# Changing a minibinder against a DUF177 protein

The target is a DUF177 domain-containing protein from Cyanophyceae, possibly a single domain of it.

Target sequence: MADQRTQLCPIAIQDLLAQPEGCRWQVEQPLAELATLTPVQGFIHVVAEGPLLRVEGAAATTVQLRCDRCLQPYEHRLEARASERIGLGIAGSDLEEALAFDAEGISEQLDPAGSFDPEQWLYEQLSLQLPQVCRCGPGCAGPACWGTEEPTIDPRWAALRKLQP

Starting binder: SFFKEFKEAFKNEEFLEENYKRAKRLYQYYQRRKEKDDDDDVEAILEFFRKFARAFLRLMKKARKKLK

In silico complex, binder last:
């Protein structure tokens, strides 16, 4: 059975590699870097998969946002679900580590002598789900906003993407 | 080289935050499209921007530590 935990404390990667069924956190707590109205509820499960870690998790909470149209505060249910593979290796540079992509879908690199930080992982997953355009809903009394439905890609990113294949 | 000069820009927290917001906007846009169009190409684009947004989050954390 996987190692079961209720506090979002980091685990040394070497300890994680020694657990064939991995480590599981049952989450019911606030996060230090994300202001929420309710505790974050969910789970994270990390298991060794050959030379990689497989991380799976889901979480939900409620946040207070400010509508961009009417400027009133409103409550927003924030949910995240992710399944990722993490490489184990020491990166040579921040840029190369940050932009490392391959056909195996590795999302990041971690030093095998270090730790996996479940609170940071969960914060990142929830942060990706925070809306950039905050709308309180159909009953909004505010004026219509103009904007684009299809954002443009930064040309510098397009050039970097072509170096992957 | 191009990557070395681009790498120096990746040390600027303001630049990193701007690109994080842009990558996140693209990720969320393709998330909504996937809900309407279950297309393998949309899934690949979604994963690409998810990785970019997370990369910028990590780079921002490193940049803040170097400013201490």
């Amino acid at each position: 059975m996987a190692d079961q935990r209720t506090q979002l404390c980091p685990i040394a990667i070497q300890d994680l590699l020694a657990q064939p069924e991995g480590c599981r956190w049952q989450v019911e707590q606030p996060l230090a870097e994300l202001a929420t109205l309710t505790p974050v509820q969910g789970f994270i499960h990390v298991v060794a998969e050959g030379p990689l870690l497989r991380v799976e998790g889901a979480a939900a909470t409620t946040v207070q946002l400010r509508c961009d149209r009417c400027l009133q505060p409103y409550e927003h249910r924030l949910e995240a679900r992710a399944s990722e593979r993490i490489g184990l290796g020491i990166a040579g540079s921040d840029l190369e580590e940050a932009l490392a992509f391959d056909a195996e879908g590795i999302s990041e690199q971690l030093d095998p002598a270090g730790s996996f930080d479940p609170e940071q992982w969960l914060y990142e997953q929830l942060s990706l789900q925070l809306p950039q355009v905050c709308r309180c809903g159909p009953g909004c009394a505010g004026p219509a906003c103009w904007g684009t439905e299809e954002p443009t890609i930064d040309p510098r990113w397009a050039a970097l993407r072509k170096l992957q294949p | 080289s191009f990557f070395k000069e681009f790498k120096e820009a990746f040390k600027n927290e303001e630049f990193l935050e701007e690109n994080y917001k842009r990558a996140k906007r693209l990720y969320q846009y393709y998330q909504r499209r996937k809900e309407k169009d279950d297309d393998d190409d949309v899934e690949a684009i979604l994963e690409f921007f998810r990785k970019f947004a997370r990369a910028f989050l990590r780079l921002m954390k490193k940049a803040r530590k170097k400013l201490k």

All structures and outcomes here are model predictions, and none has been checked by experiment.

## The binder's first helix

Problem: Binder K24 hydrogen-bonds to the backbone of target S127 and L130 and packs against L128 and Q132. What does K24->Y do?

Solution: The variant ranks worse, and no reliable pose emerges. A rigid ring probably cannot reach those backbone groups as lysine's flexible, amine-tipped chain does.

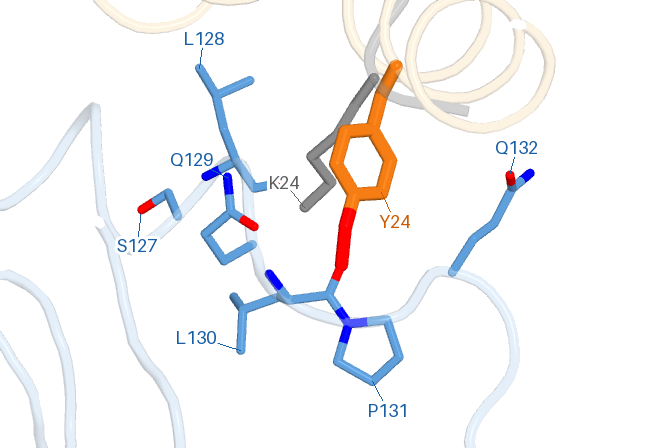
K24->Y beside target S127 to Q132, with the old side chain gray, the new one orange and target residues blue. These views use one predicted model apiece and draw its polar contacts as dashes; some don't hold up in repeat predictions, and the text doesn't count them.

Problem: Binder L16 has no consistent contact with the target. Does L16->Y matter?

Solution: It is predicted to be advantageous and joins the working design. Tyrosine also stays clear of the target, so the effect is presumably indirect. Binder F52, A55 and F56 gain packing on target A98, D94 and L95, respectively, while binder F6, K7 and F10 lose contacts.

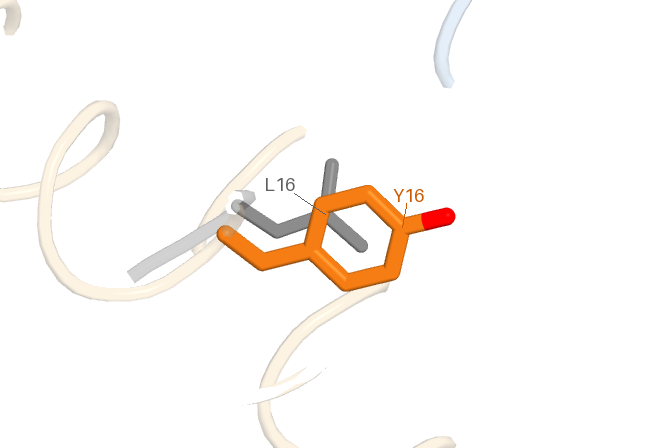
L16->Y, with no target residue near enough to be drawn.

Problem: Binder Q31 only grazes target Q129. How does the shorter amide of Q31->N fare?

Solution: Predicted affinity decreases sharply. Asparagine makes no lasting contact, the pose shifts, and binder A55 and F56 leave target D94 and L95. Glutamine's reach may matter, though so faint a contact hardly explains a loss this large.

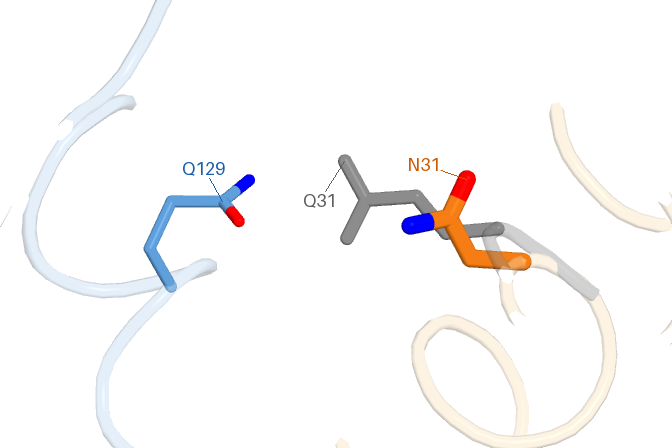
Q31->N next to target Q129.

Problem: Binder R25 brushes target Q132. What follows from reversing its charge with R25->E?

Solution: The change is predicted to be tolerated, with no clear gain, so R25 stays. Glutamate touches Q132 just as lightly, suggesting that charge matters little here.

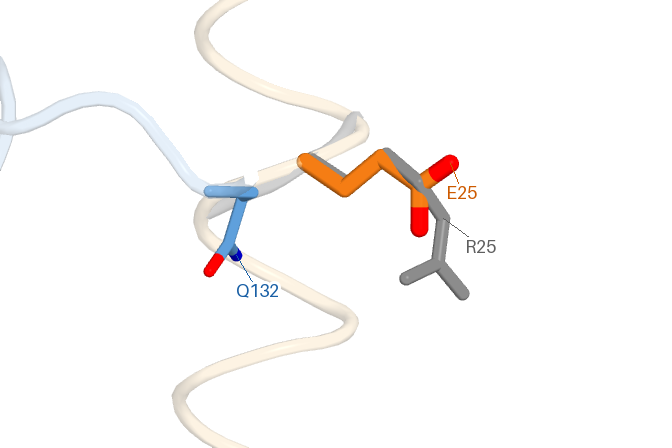
R25->E near target Q132, with the old binder superimposed on the new pose.

Problem: Binder Y20 hydrogen-bonds to the backbone of target S127. Can Y20->N do the same job?

Solution: The variant is far inferior by the score and has no dependable pose. Asparagine can form hydrogen bonds, but it is probably too short to reach where tyrosine's hydroxyl does.

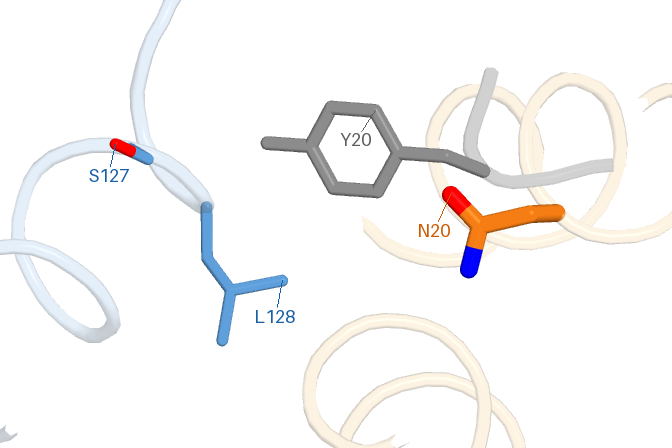
Y20->N with target S127 and L128.

## The binder's second helix

Problem: Binder R58 packs against target D94, E108 and E124, forming salt bridges with the glutamates. What happens with R58->E?

Solution: The change is predicted to be severely damaging, and the binder can no longer be placed with confidence. A negative charge among these acidic residues likely turns attraction into repulsion.

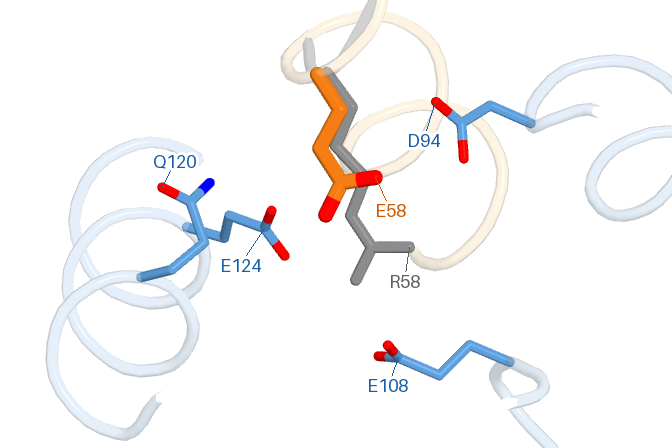
R58->E, laid onto the earlier design's pose, with target D94, E108, Q120 and E124.

Problem: Binder F48 lightly touches target A98. How does a charged side chain, F48->K, compare?

Solution: It ranks about level with the working design and is not kept. Lysine just skims target F101, so one marginal contact seems to replace another.

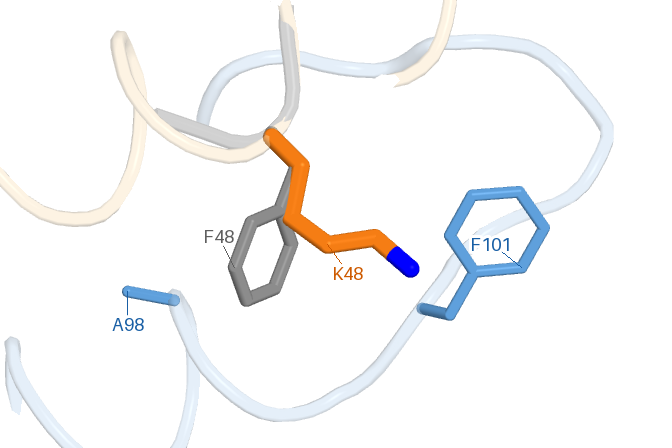
F48->K near target A98 and F101.

Problem: What about F48->N, a small polar replacement for the same ring at the edge of target A98?

Solution: Predicted affinity is essentially unchanged, and F48 remains. Asparagine and binder F52 both pack on target F101, while binder A55 leaves target D94. This pose apparently depends little on residue 48.

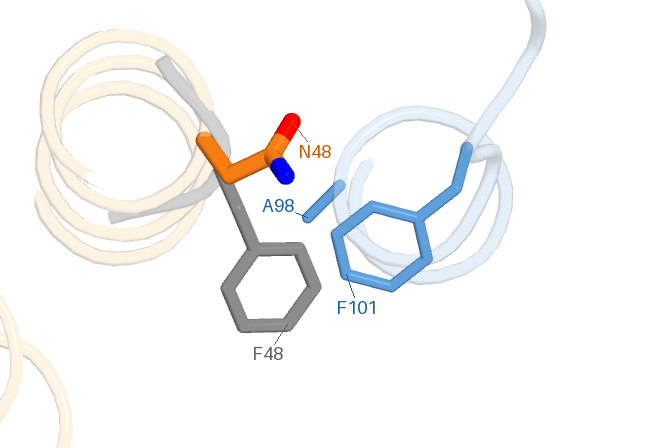
F48->N alongside target A98 and F101.

Problem: Binder A53 makes faint contact with target L128. What does the larger side chain of A53->N bring?

Solution: The variant is inferior by the score. Asparagine packs on L128 and hydrogen-bonds to the backbone of target E124, but the pose moves. Binder Y20 and K24 lose their bonds to the backbone of target S127 and L130, respectively, which probably outweighs the new contacts.

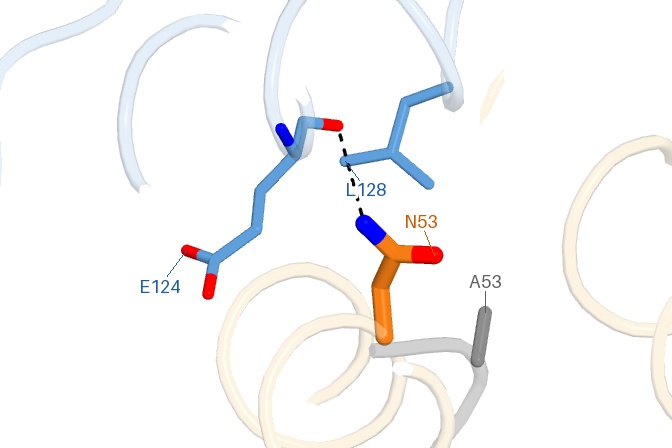
A53->N beside target E124 and L128.

Problem: Binder R54 forms salt bridges with target E84, E108 and E124 and packs on L128. How does R54->K perform?

Solution: Predicted affinity increases, and the change is carried forward. Lysine keeps those contacts and adds packing on E124. Binder Q31 gains a hydrogen bond to target Q129, and binder R58 a salt bridge to target D94. The slimmer cation may fit the acidic cluster more comfortably.

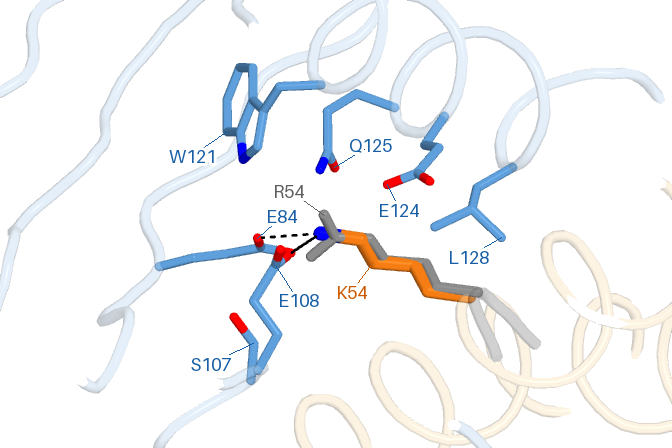
R54->K among target residues including E84, E108, E124 and L128.

Problem: Binder F52 rests against target A98 and L99. What is the effect of F52->M?

Solution: The ranking hardly moves, so F52 stays. Methionine touches both residues only lightly, while binder L57 gains packing on target Y123. A flexible nonpolar chain seems adequate here.

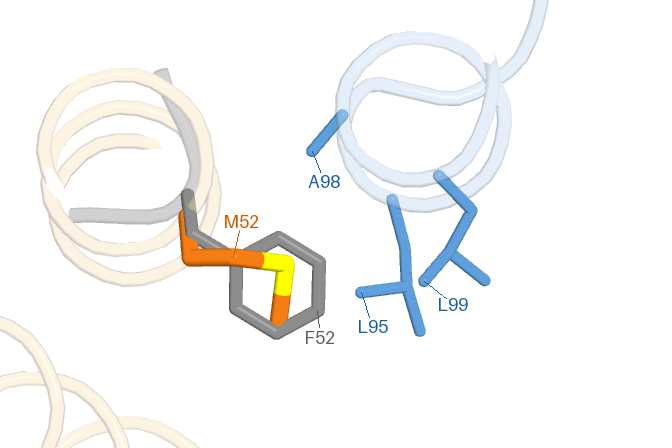
F52->M with target L95, A98 and L99.

## Both helices, from the target's L95 to its Q132

Problem: Binder Q28 hydrogen-bonds to the backbone of target L128 and L130. What comes of Q28->V?

Solution: The variant ranks much worse. Valine has no steady contact, and neighboring binder residues Y27 and Q31 lose their hold on target L128 and Q129. Lacking a polar tip, valine cannot make the backbone bonds that likely secure this part of the helix.

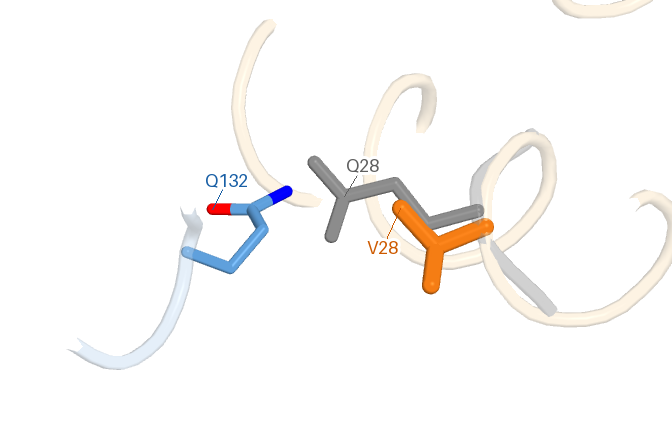
Q28->V and target Q132, with the old binder superimposed on the new pose.

Problem: Binder K51 lies against target A98 and S107. What does trimming it with K51->A do?

Solution: The variant is superior by the score and becomes the working design. Alanine only brushes target L99, I106 and E108, but the pose shifts: binder F48, A55 and L57 now pack on target I106, L99 and Y123, respectively, as some other contacts lapse. Removing the long chain plausibly lets the helix settle against these nonpolar residues.

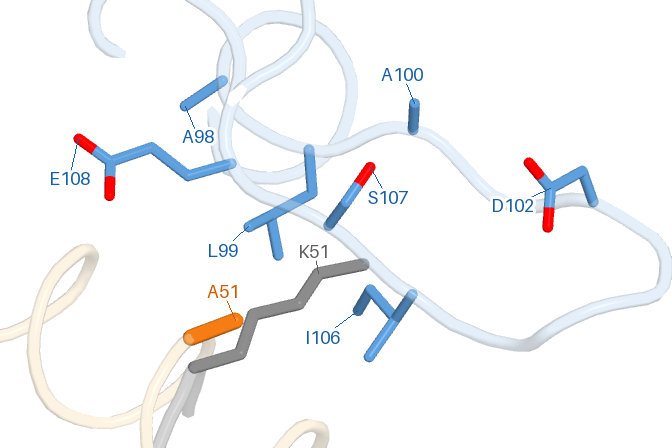
K51->A amid target residues including A98, L99, I106, S107 and E108.

Problem: Binder K24 still bonds to the backbone of target S127 and L130, and packs on L128, L130 and Q132. How does K24->W compare?

Solution: Predicted affinity decreases. Tryptophan bonds to the backbone of L128 and L130 and adds packing on target P131, but the pose shifts. Both it and binder Y20 miss the S127 backbone, and binder K21 loses its backbone bond to Q132. The bulky ring appears to displace its neighbors.

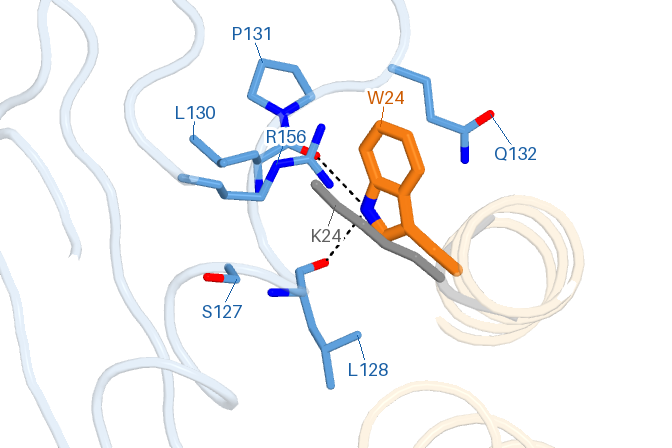
K24->W with target S127, L128, L130, P131, Q132 and R156.

Problem: K24->I puts a purely nonpolar chain where lysine both packs and bonds to the target's S127 and L130 backbone. What results?

Solution: It is predicted to be highly damaging. Isoleucine packs on target L128 and Q132 in a shifted pose, but makes no hydrogen bonds, and binder K21 loses its bond to Q132. Packing alone seems insufficient here.

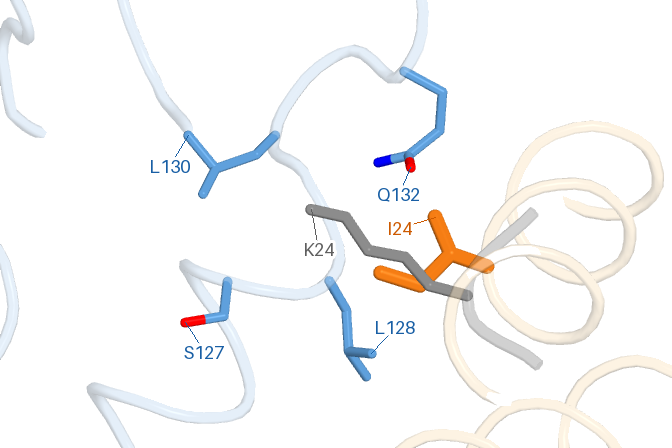
K24->I against target S127, L128, L130 and Q132.

Problem: Binder F56 packs on target L95. What does F56->P do?

Solution: This variant ranks far worse, with no trustworthy pose. Proline removes the ring and lacks the backbone hydrogen a helix needs, so it probably distorts the helix. Lost packing and distortion cannot be separated here.

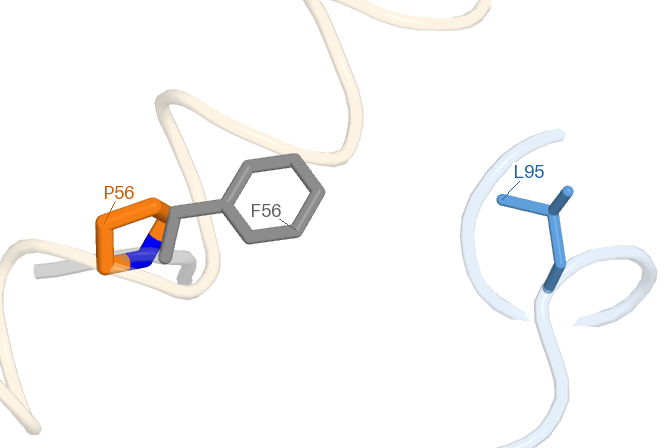
F56->P next to target L95.

Problem: How does K24->F fare in place of the lysine that bonds to the backbone of target S127 and L130?

Solution: Predicted affinity decreases steeply. Phenylalanine packs on target L128 and L130 without hydrogen bonding. The pose shifts, and binder Y20, K21 and Q28 lose their bonds to target S127, Q132 and L128, respectively. Together, the replacements at 24 suggest a need for both a slender shape and a hydrogen-bond donor.

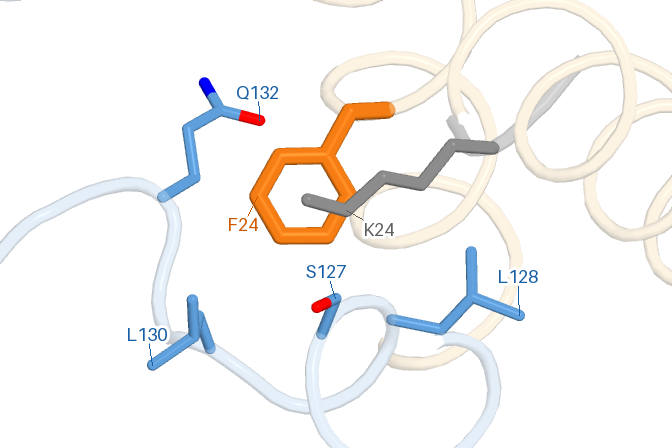
K24->F beside target S127, L128, L130 and Q132.

Problem: Binder A51 sits in light contact with target L99, I106 and E108. What happens with A51->R?

Solution: The variant ranks worse, so alanine stays. Arginine packs on target A98 and S107, as lysine did, and the pose shifts, pulling binder F48 and A55 off target I106 and L99. This supports the idea that a long side chain here props the helix away.

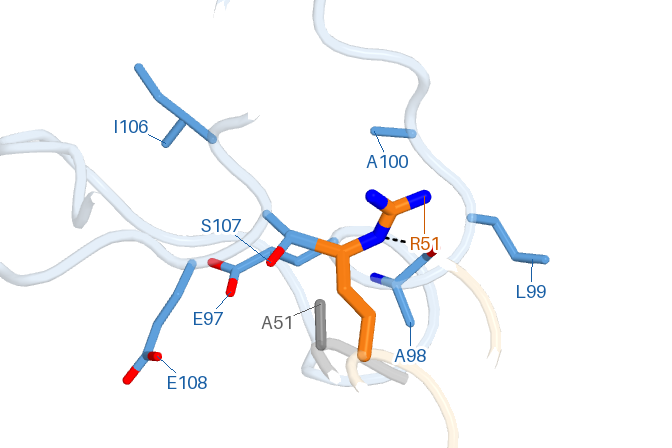
A51->R among target residues including A98, L99, I106, S107 and E108.

## The whole interface

The best design carries L16->Y + K51->A + R54->K. It ranks far better than the start, and its interface is predicted with confidence.

Final binder: SFFKEFKEAFKNEEFYEENYKRAKRLYQYYQRRKEKDDDDDVEAILEFFRAFAKAFLRLMKKARKKLK

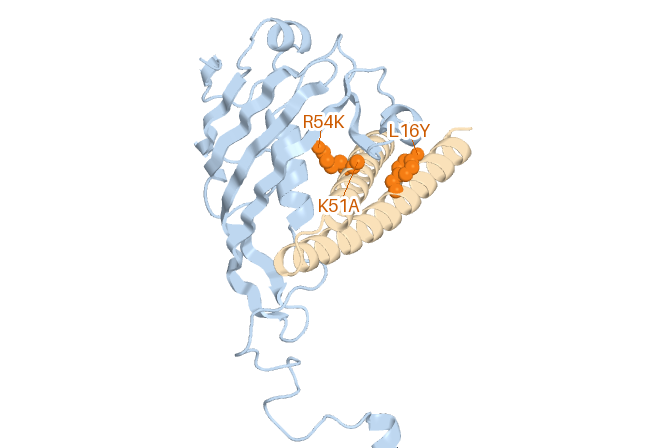
The final complex, with the target pale blue, the binder pale orange and the changed side chains as orange spheres.

On the first helix, the predictions favor long hydrogen-bonding side chains: binder Y20, K24 and Q28 for the target backbone at S127, L128 and L130, and Q31 for target Q129. Shortening these or making them nonpolar is disfavored, as are rings at 24. Tyrosine is preferred to leucine at 16, without direct contact.

On the second helix, they favor positive charges facing the target's acidic patch: binder K54 and R58 at target E108 and E124, with binder R50, never varied, joining K54 at target E84. Small residues suit binder positions 51 and 53, while binder F52, A55 and F56 cover target L99 and L95. Positions 25, 48 and 52 tolerated the changes tried, although these preceded the shift that brought binder F48 and F52 onto target I106. The predictions argue against a negative charge at 58, proline at 56, and added bulk that gains local contacts at the expense of established backbone hydrogen bonds.